The binder covers a mostly greasy patch with charged edges: two helices lying side by side, and the loop that follows the second one. The target is the type I-C CRISPR-associated protein Cas8c/Csd1 from Prevotellaceae, possibly a single domain of it, and the binder is an antibody Fv made of VH and VL. Every structure and every binding outcome described here was computed by a structure prediction model, not measured.

Target: MNKKIKIMLDESNTNQGYLCGRLFAVLDRIQELAKEKSSIHERYMNAASATPASVFPTILNLSSHHMEKLEGKKNIYEKIKQEIIDKIPAAGFPAHLDLLDQGRFFIGYYHQRQDFFTKKEKENKK

Starting binder: VH: DVKLVESGGGLVKLGGSLKLSCAASGFTLNFFDLSWVRQTPEKRLELVAVIDFVRNKSYYPDTVKGRFTISRDNAQNTLYLQMSSLKSEDTALYYCARGRSPESNILAYWGQGTTLTVSS VL: DVVMTQTPLSLPVSLGDQASISCRSSQSLLDDFGNTWLHWYLQKPGQSPKLLIYKVSNRASGVPDRFSGSGSGTDFTLKISRVEAEDLGVYFCSQSHKLPYTFGGGTKLEIK

Residues are numbered sequentially along each chain, not by an antibody scheme.

The target's first helix offers A53, P57, L60, N61 and S64. The second offers N75, E78, K81, Q82, I85 and D86, and the loop adds I88 to F93. In the starting model, VH F31 sat against A53, P57 and F93, and VH P102 sat against I85, I88 and F93. Charged pairs framed this core: VH R100 and VL K55 with D86, and VH E103 with K81. VH R98 hydrogen-bonded to the backbone of A90.

## Variant 1: VH F31L + S101Y

F31L replaced an aromatic ring that touched the target's A53, P57 and F93. S101Y put a large aromatic side chain where a small serine had rested on I85.

Seemingly, the F31L + S101Y variant's predicted affinity for the target, compared with that of the running best, was much lower. The model gave no trustworthy placement, so there were no new contacts to read. Tyrosine's bulk may have been hard to fit, but the two substitutions came together and neither can be blamed alone. The starting design remained the running best.

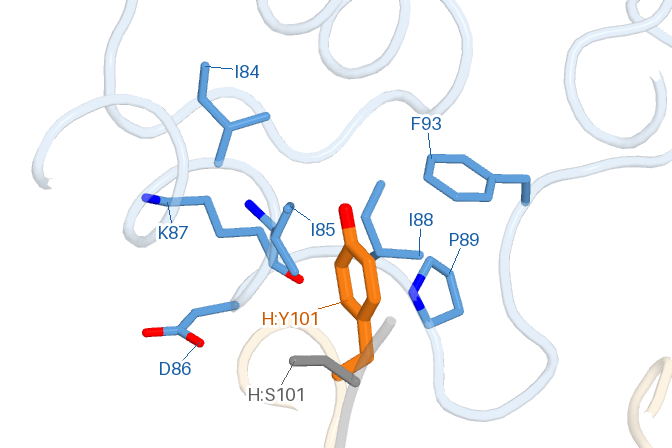
VH S101Y laid onto the earlier design's pose, near the target's I85, D86 and I88, with the old side chain in gray, the new one in orange and the target's residues in blue. Dashes in these pictures mark polar contacts in a single prediction; the text counts only contacts that most of the models share.

## Variant 2: VH F31Q + VL D32S

F31Q swapped the same VH ring for a polar side chain. In VL, D32 hydrogen-bonded to the target's N75 through its backbone, and D32S made its side chain smaller and uncharged.

The paired F31Q + D32S substitution in the binder was predicted to weaken binding to the target greatly. Again the pose was too uncertain to yield contacts, so nothing showed which change mattered, or why. The running best stayed as it was.

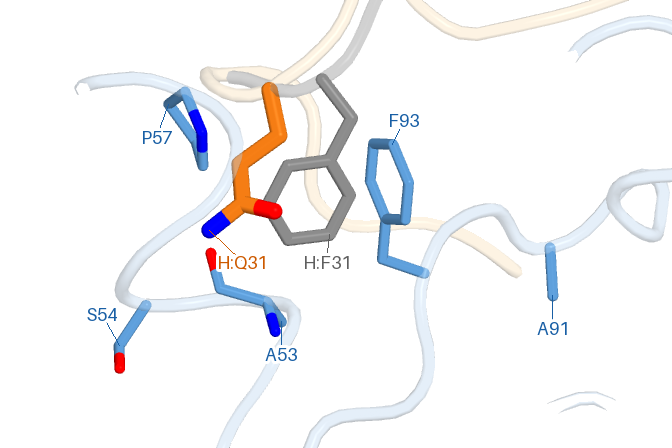
VH F31Q laid onto the earlier design's pose, near the target's A53, P57 and F93.

## Variant 3: VH S101T + E103D

Both substitutions sat in CDR-H3. S101 rested on the target's I85, and T101 would add a methyl group there. E103 formed a salt bridge with K81, and D103 would keep the negative charge on a shorter side chain.

Within the binder, the S101T + E103D change was predicted to decrease affinity for the target by a large margin. No dependable pose came with it, so the cause stayed open, as did the share owed to each substitution. Neither was carried forward.

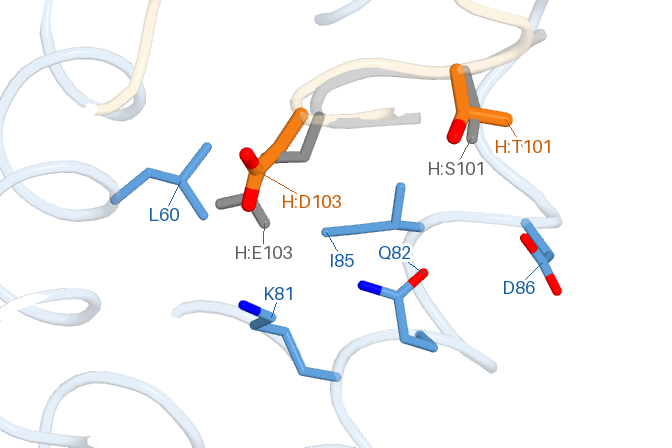
VH S101T and E103D near the target's K81, I85 and D86.

## Variant 4: VL D32S

Here D32S was tried alone, still on the starting design. The old aspartate's contact was its backbone hydrogen bond to the target's N75.

Consider D32S: relative to the running best, the predicted affinity of this binder for the target was neither raised nor lowered. S32 made the same backbone hydrogen bond to N75. That probably explains the result, since a bond made by the backbone need not depend on the side chain. The aspartate was kept.

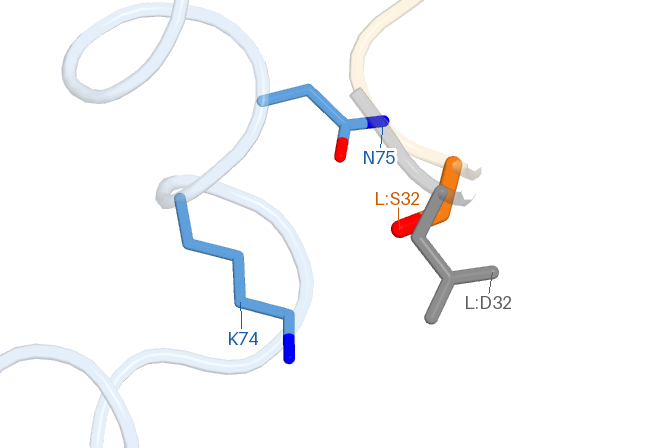
VL D32S near the target's K74 and N75.

## Variant 5: VH F31Q

F31Q was also tried alone. The phenylalanine it replaced leaned on the target's A53, P57 and F93.

The prediction was that F31Q may render the binder, relative to the running best, more potent at binding the target. Q31 touched G92 and F93, and its side chain hydrogen-bonded to the backbone of F93. The likely gain was that polar bond, which phenylalanine's side chain cannot make. Why the pairing with VL D32S fared so badly is not explained by the contacts. F31Q became part of the running best.

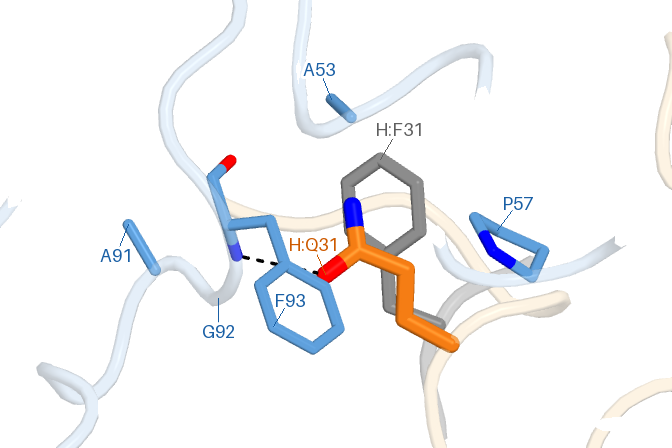
VH F31Q near the target's A53, P57, G92 and F93.

## Variant 6: VH T28L + F53V

T28, in CDR-H1, had no steady contact with the target. F53, in CDR-H2, rested on the target's P57, and F53V would shrink it to a small greasy side chain.

Seemingly, the T28L + F53V variant's affinity for the target, compared with that of the running best, was higher, at least as modelled. Yet neither L28 nor V53 held a steady contact. Elsewhere, VH V54 lost its packing against N61, and VH E103 came close to the like-charged E78. The contacts do not account for the improvement, and the two substitutions were not separated. Both were carried forward.

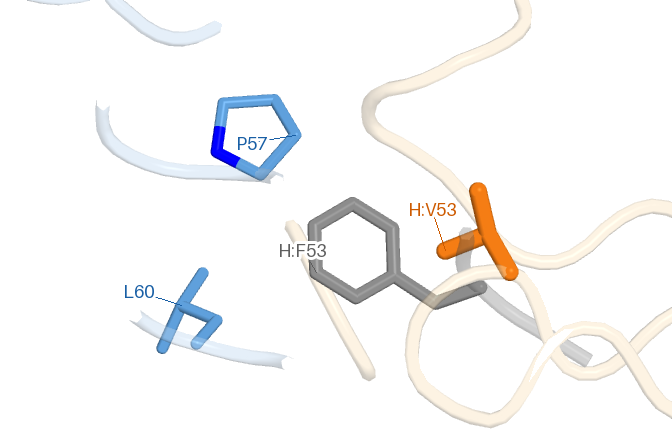
VH F53V near the target's P57 and L60.

## Variant 7: VH G26I + VL D32S

G26I placed a bulky, greasy side chain at a glycine that only grazed the target's A91. D32S returned in VL, where D32 now made just a slight contact with N75.

G26I + D32S in the binder was predicted to weaken binding to the target. Both new residues kept the same slight contacts as the old ones, so the contacts do not explain the loss. D32S alone had been neutral on the earlier design, which casts some suspicion on G26I without proving it. The running best was unchanged.

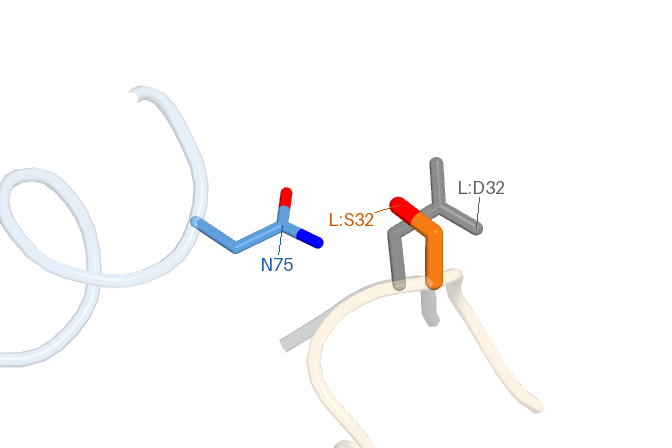
VL D32S near the target's N75.

## Variant 8: VH R55D

R55, in CDR-H2, lightly touched the target's N61 and S64. R55D replaced a long, positive side chain with a short, negative one.

Within the binder, the R55D change was predicted to decrease affinity for the target. D55 still grazed N61 but no longer met S64, perhaps because it is shorter. Nearby, V54 moved its packing from L60 to N61, E103 touched L60 and left its like-charged neighbor E78, and VL F33 gained K74. These shifts did not make up for the change, and R55 stayed.

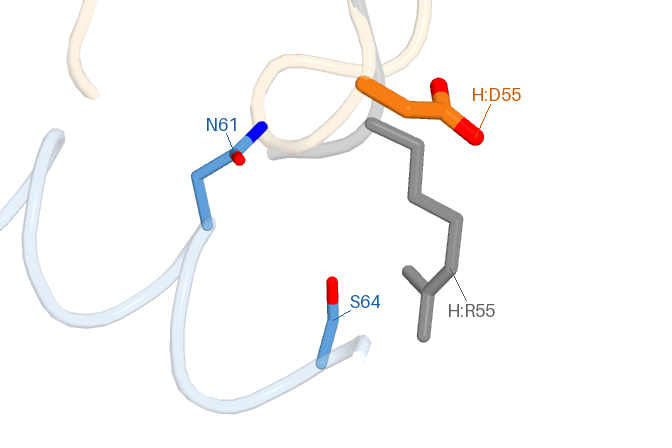
VH R55D near the target's N61 and S64.

## Variant 9: VH N30D + R55G

N30 brushed the target's P57, and N30D would give it a negative charge. R55G removed the whole side chain that had reached N61 and S64.

Consider N30D + R55G: relative to the running best, the predicted affinity of this binder for the target was sharply lowered. The model offered no firm pose. Losing the arginine's reach may have contributed, but N30D changed too, so the blame cannot be divided. Neither was kept.

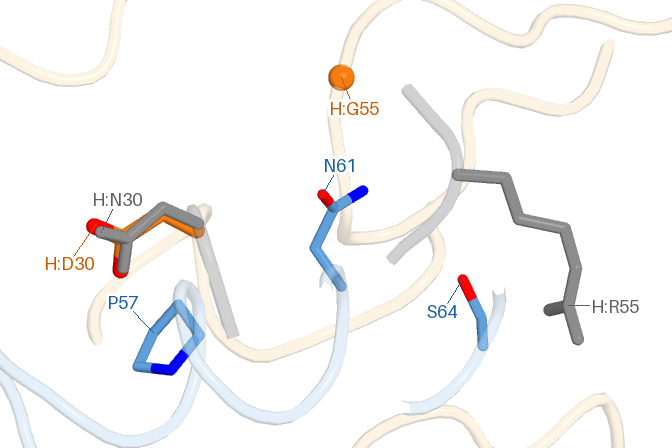
VH N30D and R55G laid onto the earlier design's pose, near the target's P57, N61 and S64.

## Variant 10: VL F33L

VL F33 rested on the target's N75 and E78 at the start of the second helix. F33L kept a greasy side chain but gave up the aromatic ring.

By prediction, F33L may render the binder, relative to the running best, more potent at binding the target. L33 touched the same two residues, while VL N35 gained a hydrogen bond to Q82. The smaller side chain may have eased that new contact. F33L joined the running best.

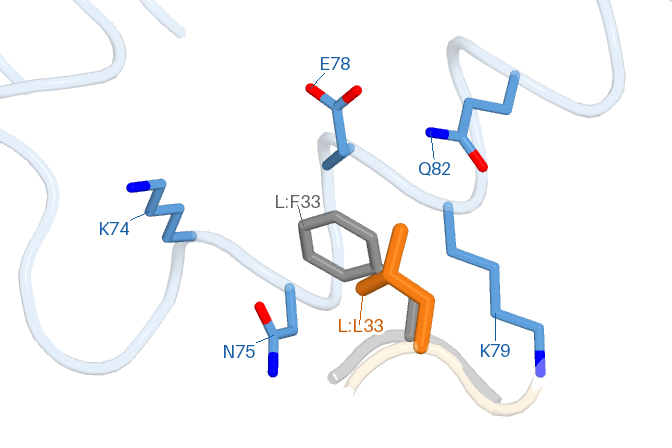
VL F33L near the target's N75, E78 and Q82.

## Variant 11: VH R55D

R55D was tried again, now with VL L33 in place. R55 still lightly touched the target's N61 and S64.

Seemingly, the R55D variant's predicted affinity for the target, compared with that of the running best, was lower. As before, D55 kept a faint touch on N61 and lost S64. V54 also lost its packing against L60, and E103 moved away from E78. The arginine's longer reach again looks like the simplest explanation. It was retained.

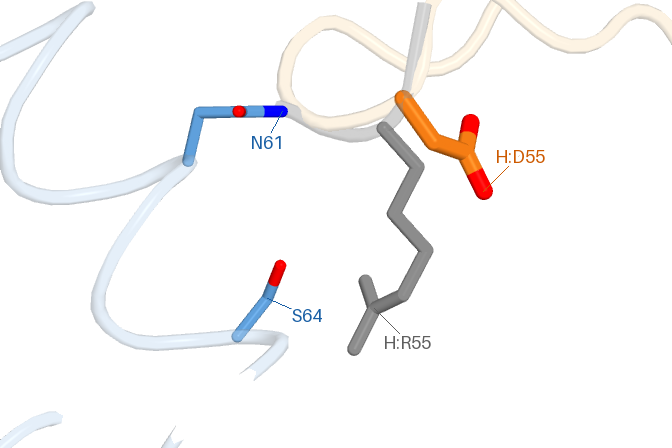
VH R55D, on the design carrying VL L33, near the target's N61 and S64.

## Variant 12: VH S58I

S58 lies in CDR-H2 but had no steady contact with the target. S58I exchanged a small polar side chain for a larger greasy one.

The CDR-H2 substitution S58I in the binder was predicted to leave binding to the target as it was. I58 made no steady contact either, which fits a position outside the working interface. The serine stayed.

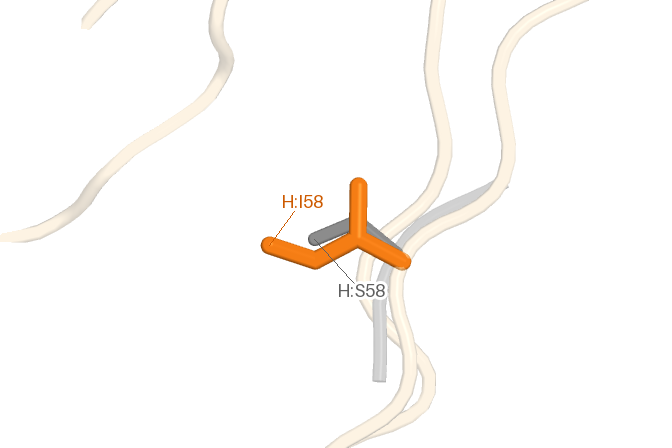
VH S58I, with no target residue close enough to be drawn.

## Variant 13: VH D52E

D52, also in CDR-H2, had no steady contact with the target. D52E kept the negative charge on a slightly longer side chain.

Within the binder, the D52E change was not predicted to alter affinity for the target. E52 still made no steady contact, so the extra length probably had nothing to act on. The running best kept D52.

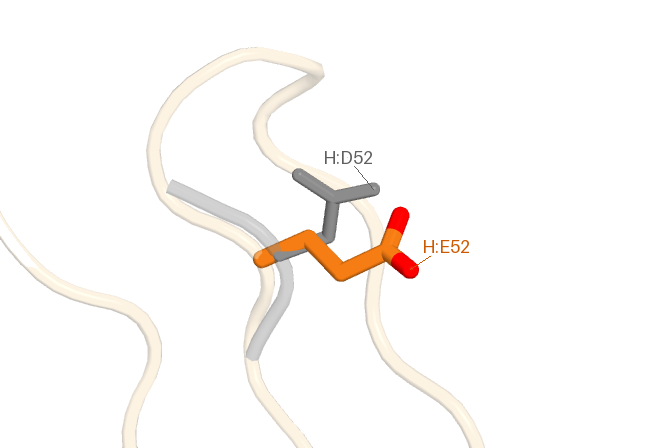
VH D52E, with no target residue close enough to be drawn.

## Variant 14: VH V54I

V54 packed against the target's L60, and its backbone hydrogen-bonded to N61. V54I made the side chain slightly larger while keeping it greasy.

Consider V54I: relative to the running best, the predicted affinity of this binder for the target was neither raised nor lowered. I54 kept both contacts and also packed against N61, while R55 settled on S64. The two side chains are probably alike enough to serve equally well here, and the extra contacts brought no predicted gain. Valine was kept.

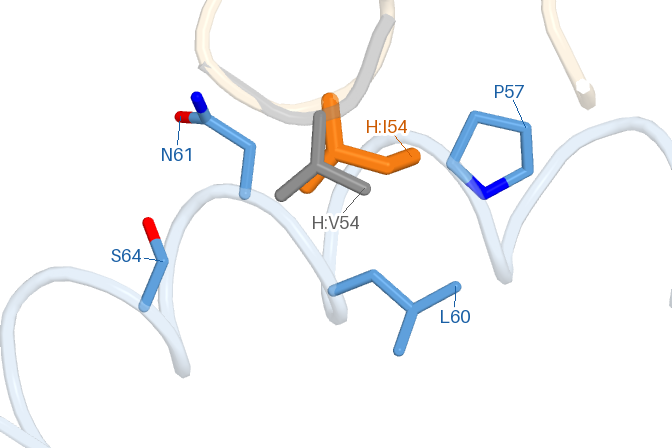
VH V54I near the target's L60, N61 and S64.

## Variant 15: VH D33N

D33, in CDR-H1, had no steady contact with the target. D33N removed its negative charge with little change in size.

The model's expectation was that D33N may render the binder, relative to the running best, more potent at binding the target. N33 did not touch the target either, though VL D32 regained its backbone hydrogen bond to N75. Losing the charge may have helped indirectly, but the contacts do not show how. D33N was carried forward.

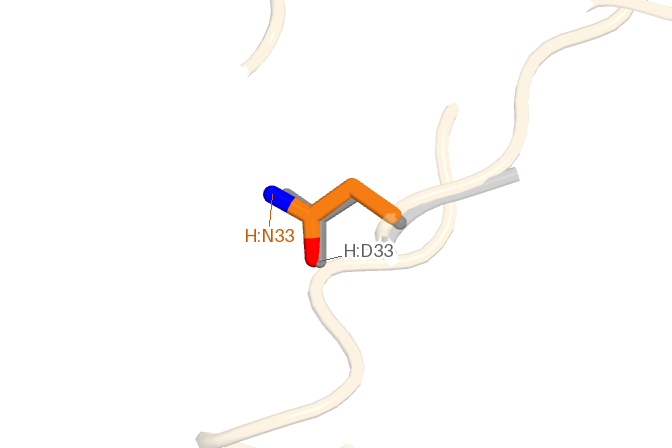
VH D33N, with no target residue close enough to be drawn.

## Variant 16: VH E103L + VL W37L

E103 formed a salt bridge with the target's K81, touched I85 and sat near the like-charged E78. E103L would remove its charge. In VL, the framework residue W37 only grazed Q82, and W37L would make it smaller.

Seemingly, the E103L + W37L variant's predicted affinity for the target, compared with that of the running best, was the same. L103 kept I85 but lost the bridge to K81, L37 made no steady contact, and VH R100 lost its salt bridge with D86. Relief from the repulsion by E78 may have offset part of this, though the pair cannot be untangled. Neither substitution was adopted.

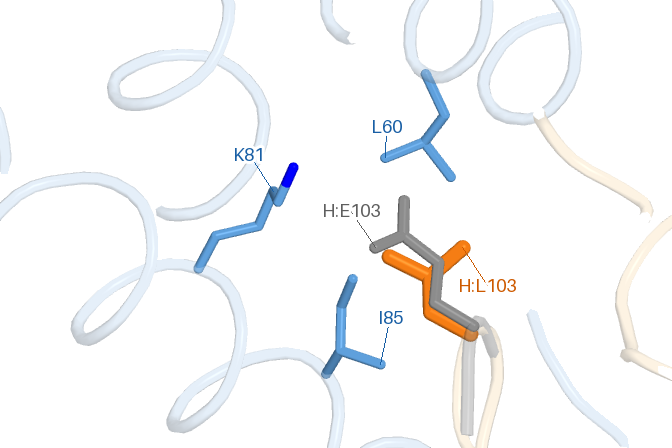
VH E103L near the target's L60, K81 and I85.

## The best design

The overall best was the design reached with D33N. It carries T28L, F31Q, D33N and F53V in VH and F33L in VL, and its predicted affinity was far higher than that of the start.

Final binder: VH: DVKLVESGGGLVKLGGSLKLSCAASGFLLNQFNLSWVRQTPEKRLELVAVIDVVRNKSYYPDTVKGRFTISRDNAQNTLYLQMSSLKSEDTALYYCARGRSPESNILAYWGQGTTLTVSS VL: DVVMTQTPLSLPVSLGDQASISCRSSQSLLDDLGNTWLHWYLQKPGQSPKLLIYKVSNRASGVPDRFSGSGSGTDFTLKISRVEAEDLGVYFCSQSHKLPYTFGGGTKLEIK

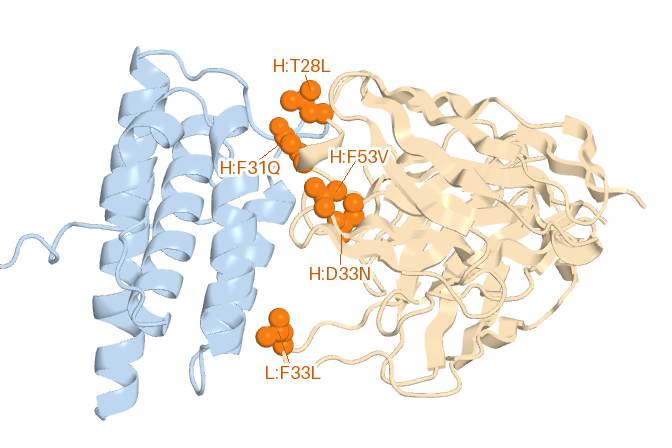
The whole final complex, with the target in pale blue, the binder in pale orange and the side chains that differ from the start as orange spheres.

## What this target wants from a binder

At the loop, the predictions favor a polar side chain at VH 31 that can hydrogen-bond to the backbone of F93. Glutamine did so and beat phenylalanine when tested alone. Leucine was tried only alongside S101Y.

Along the first helix, they favor a branched, greasy residue at VH 54, where valine and isoleucine did equally well beside L60. They also favor arginine at VH 55: aspartate lost ground twice, and glycine failed in a pair.

On the second helix, leucine is favored over phenylalanine at VL 33, against N75 and E78. VL 32 appears to work through its backbone, since serine alone matched aspartate. At VH 101, small serine is the safer choice beside I85, though tyrosine and threonine were tested only in failed pairs. VH 103 is less clear: leucine was tolerated with W37L, while aspartate failed with S101T.

The final model also relies on residues that were never varied: VH R100 and VL K55 pairing with D86, VH R98 at the backbone of A90, and greasy VH P102 among I85, I88 and F93. Keeping them is prudent, not proven necessary.

Away from direct contact, asparagine is favored over aspartate at VH 33, and L28 with V53 is favored as a pair. VH 52 and 58 tolerated change. What the predictions advise against is shortening or reversing the charge at VH 55, and assuming that substitutions harmless on their own will stay harmless together.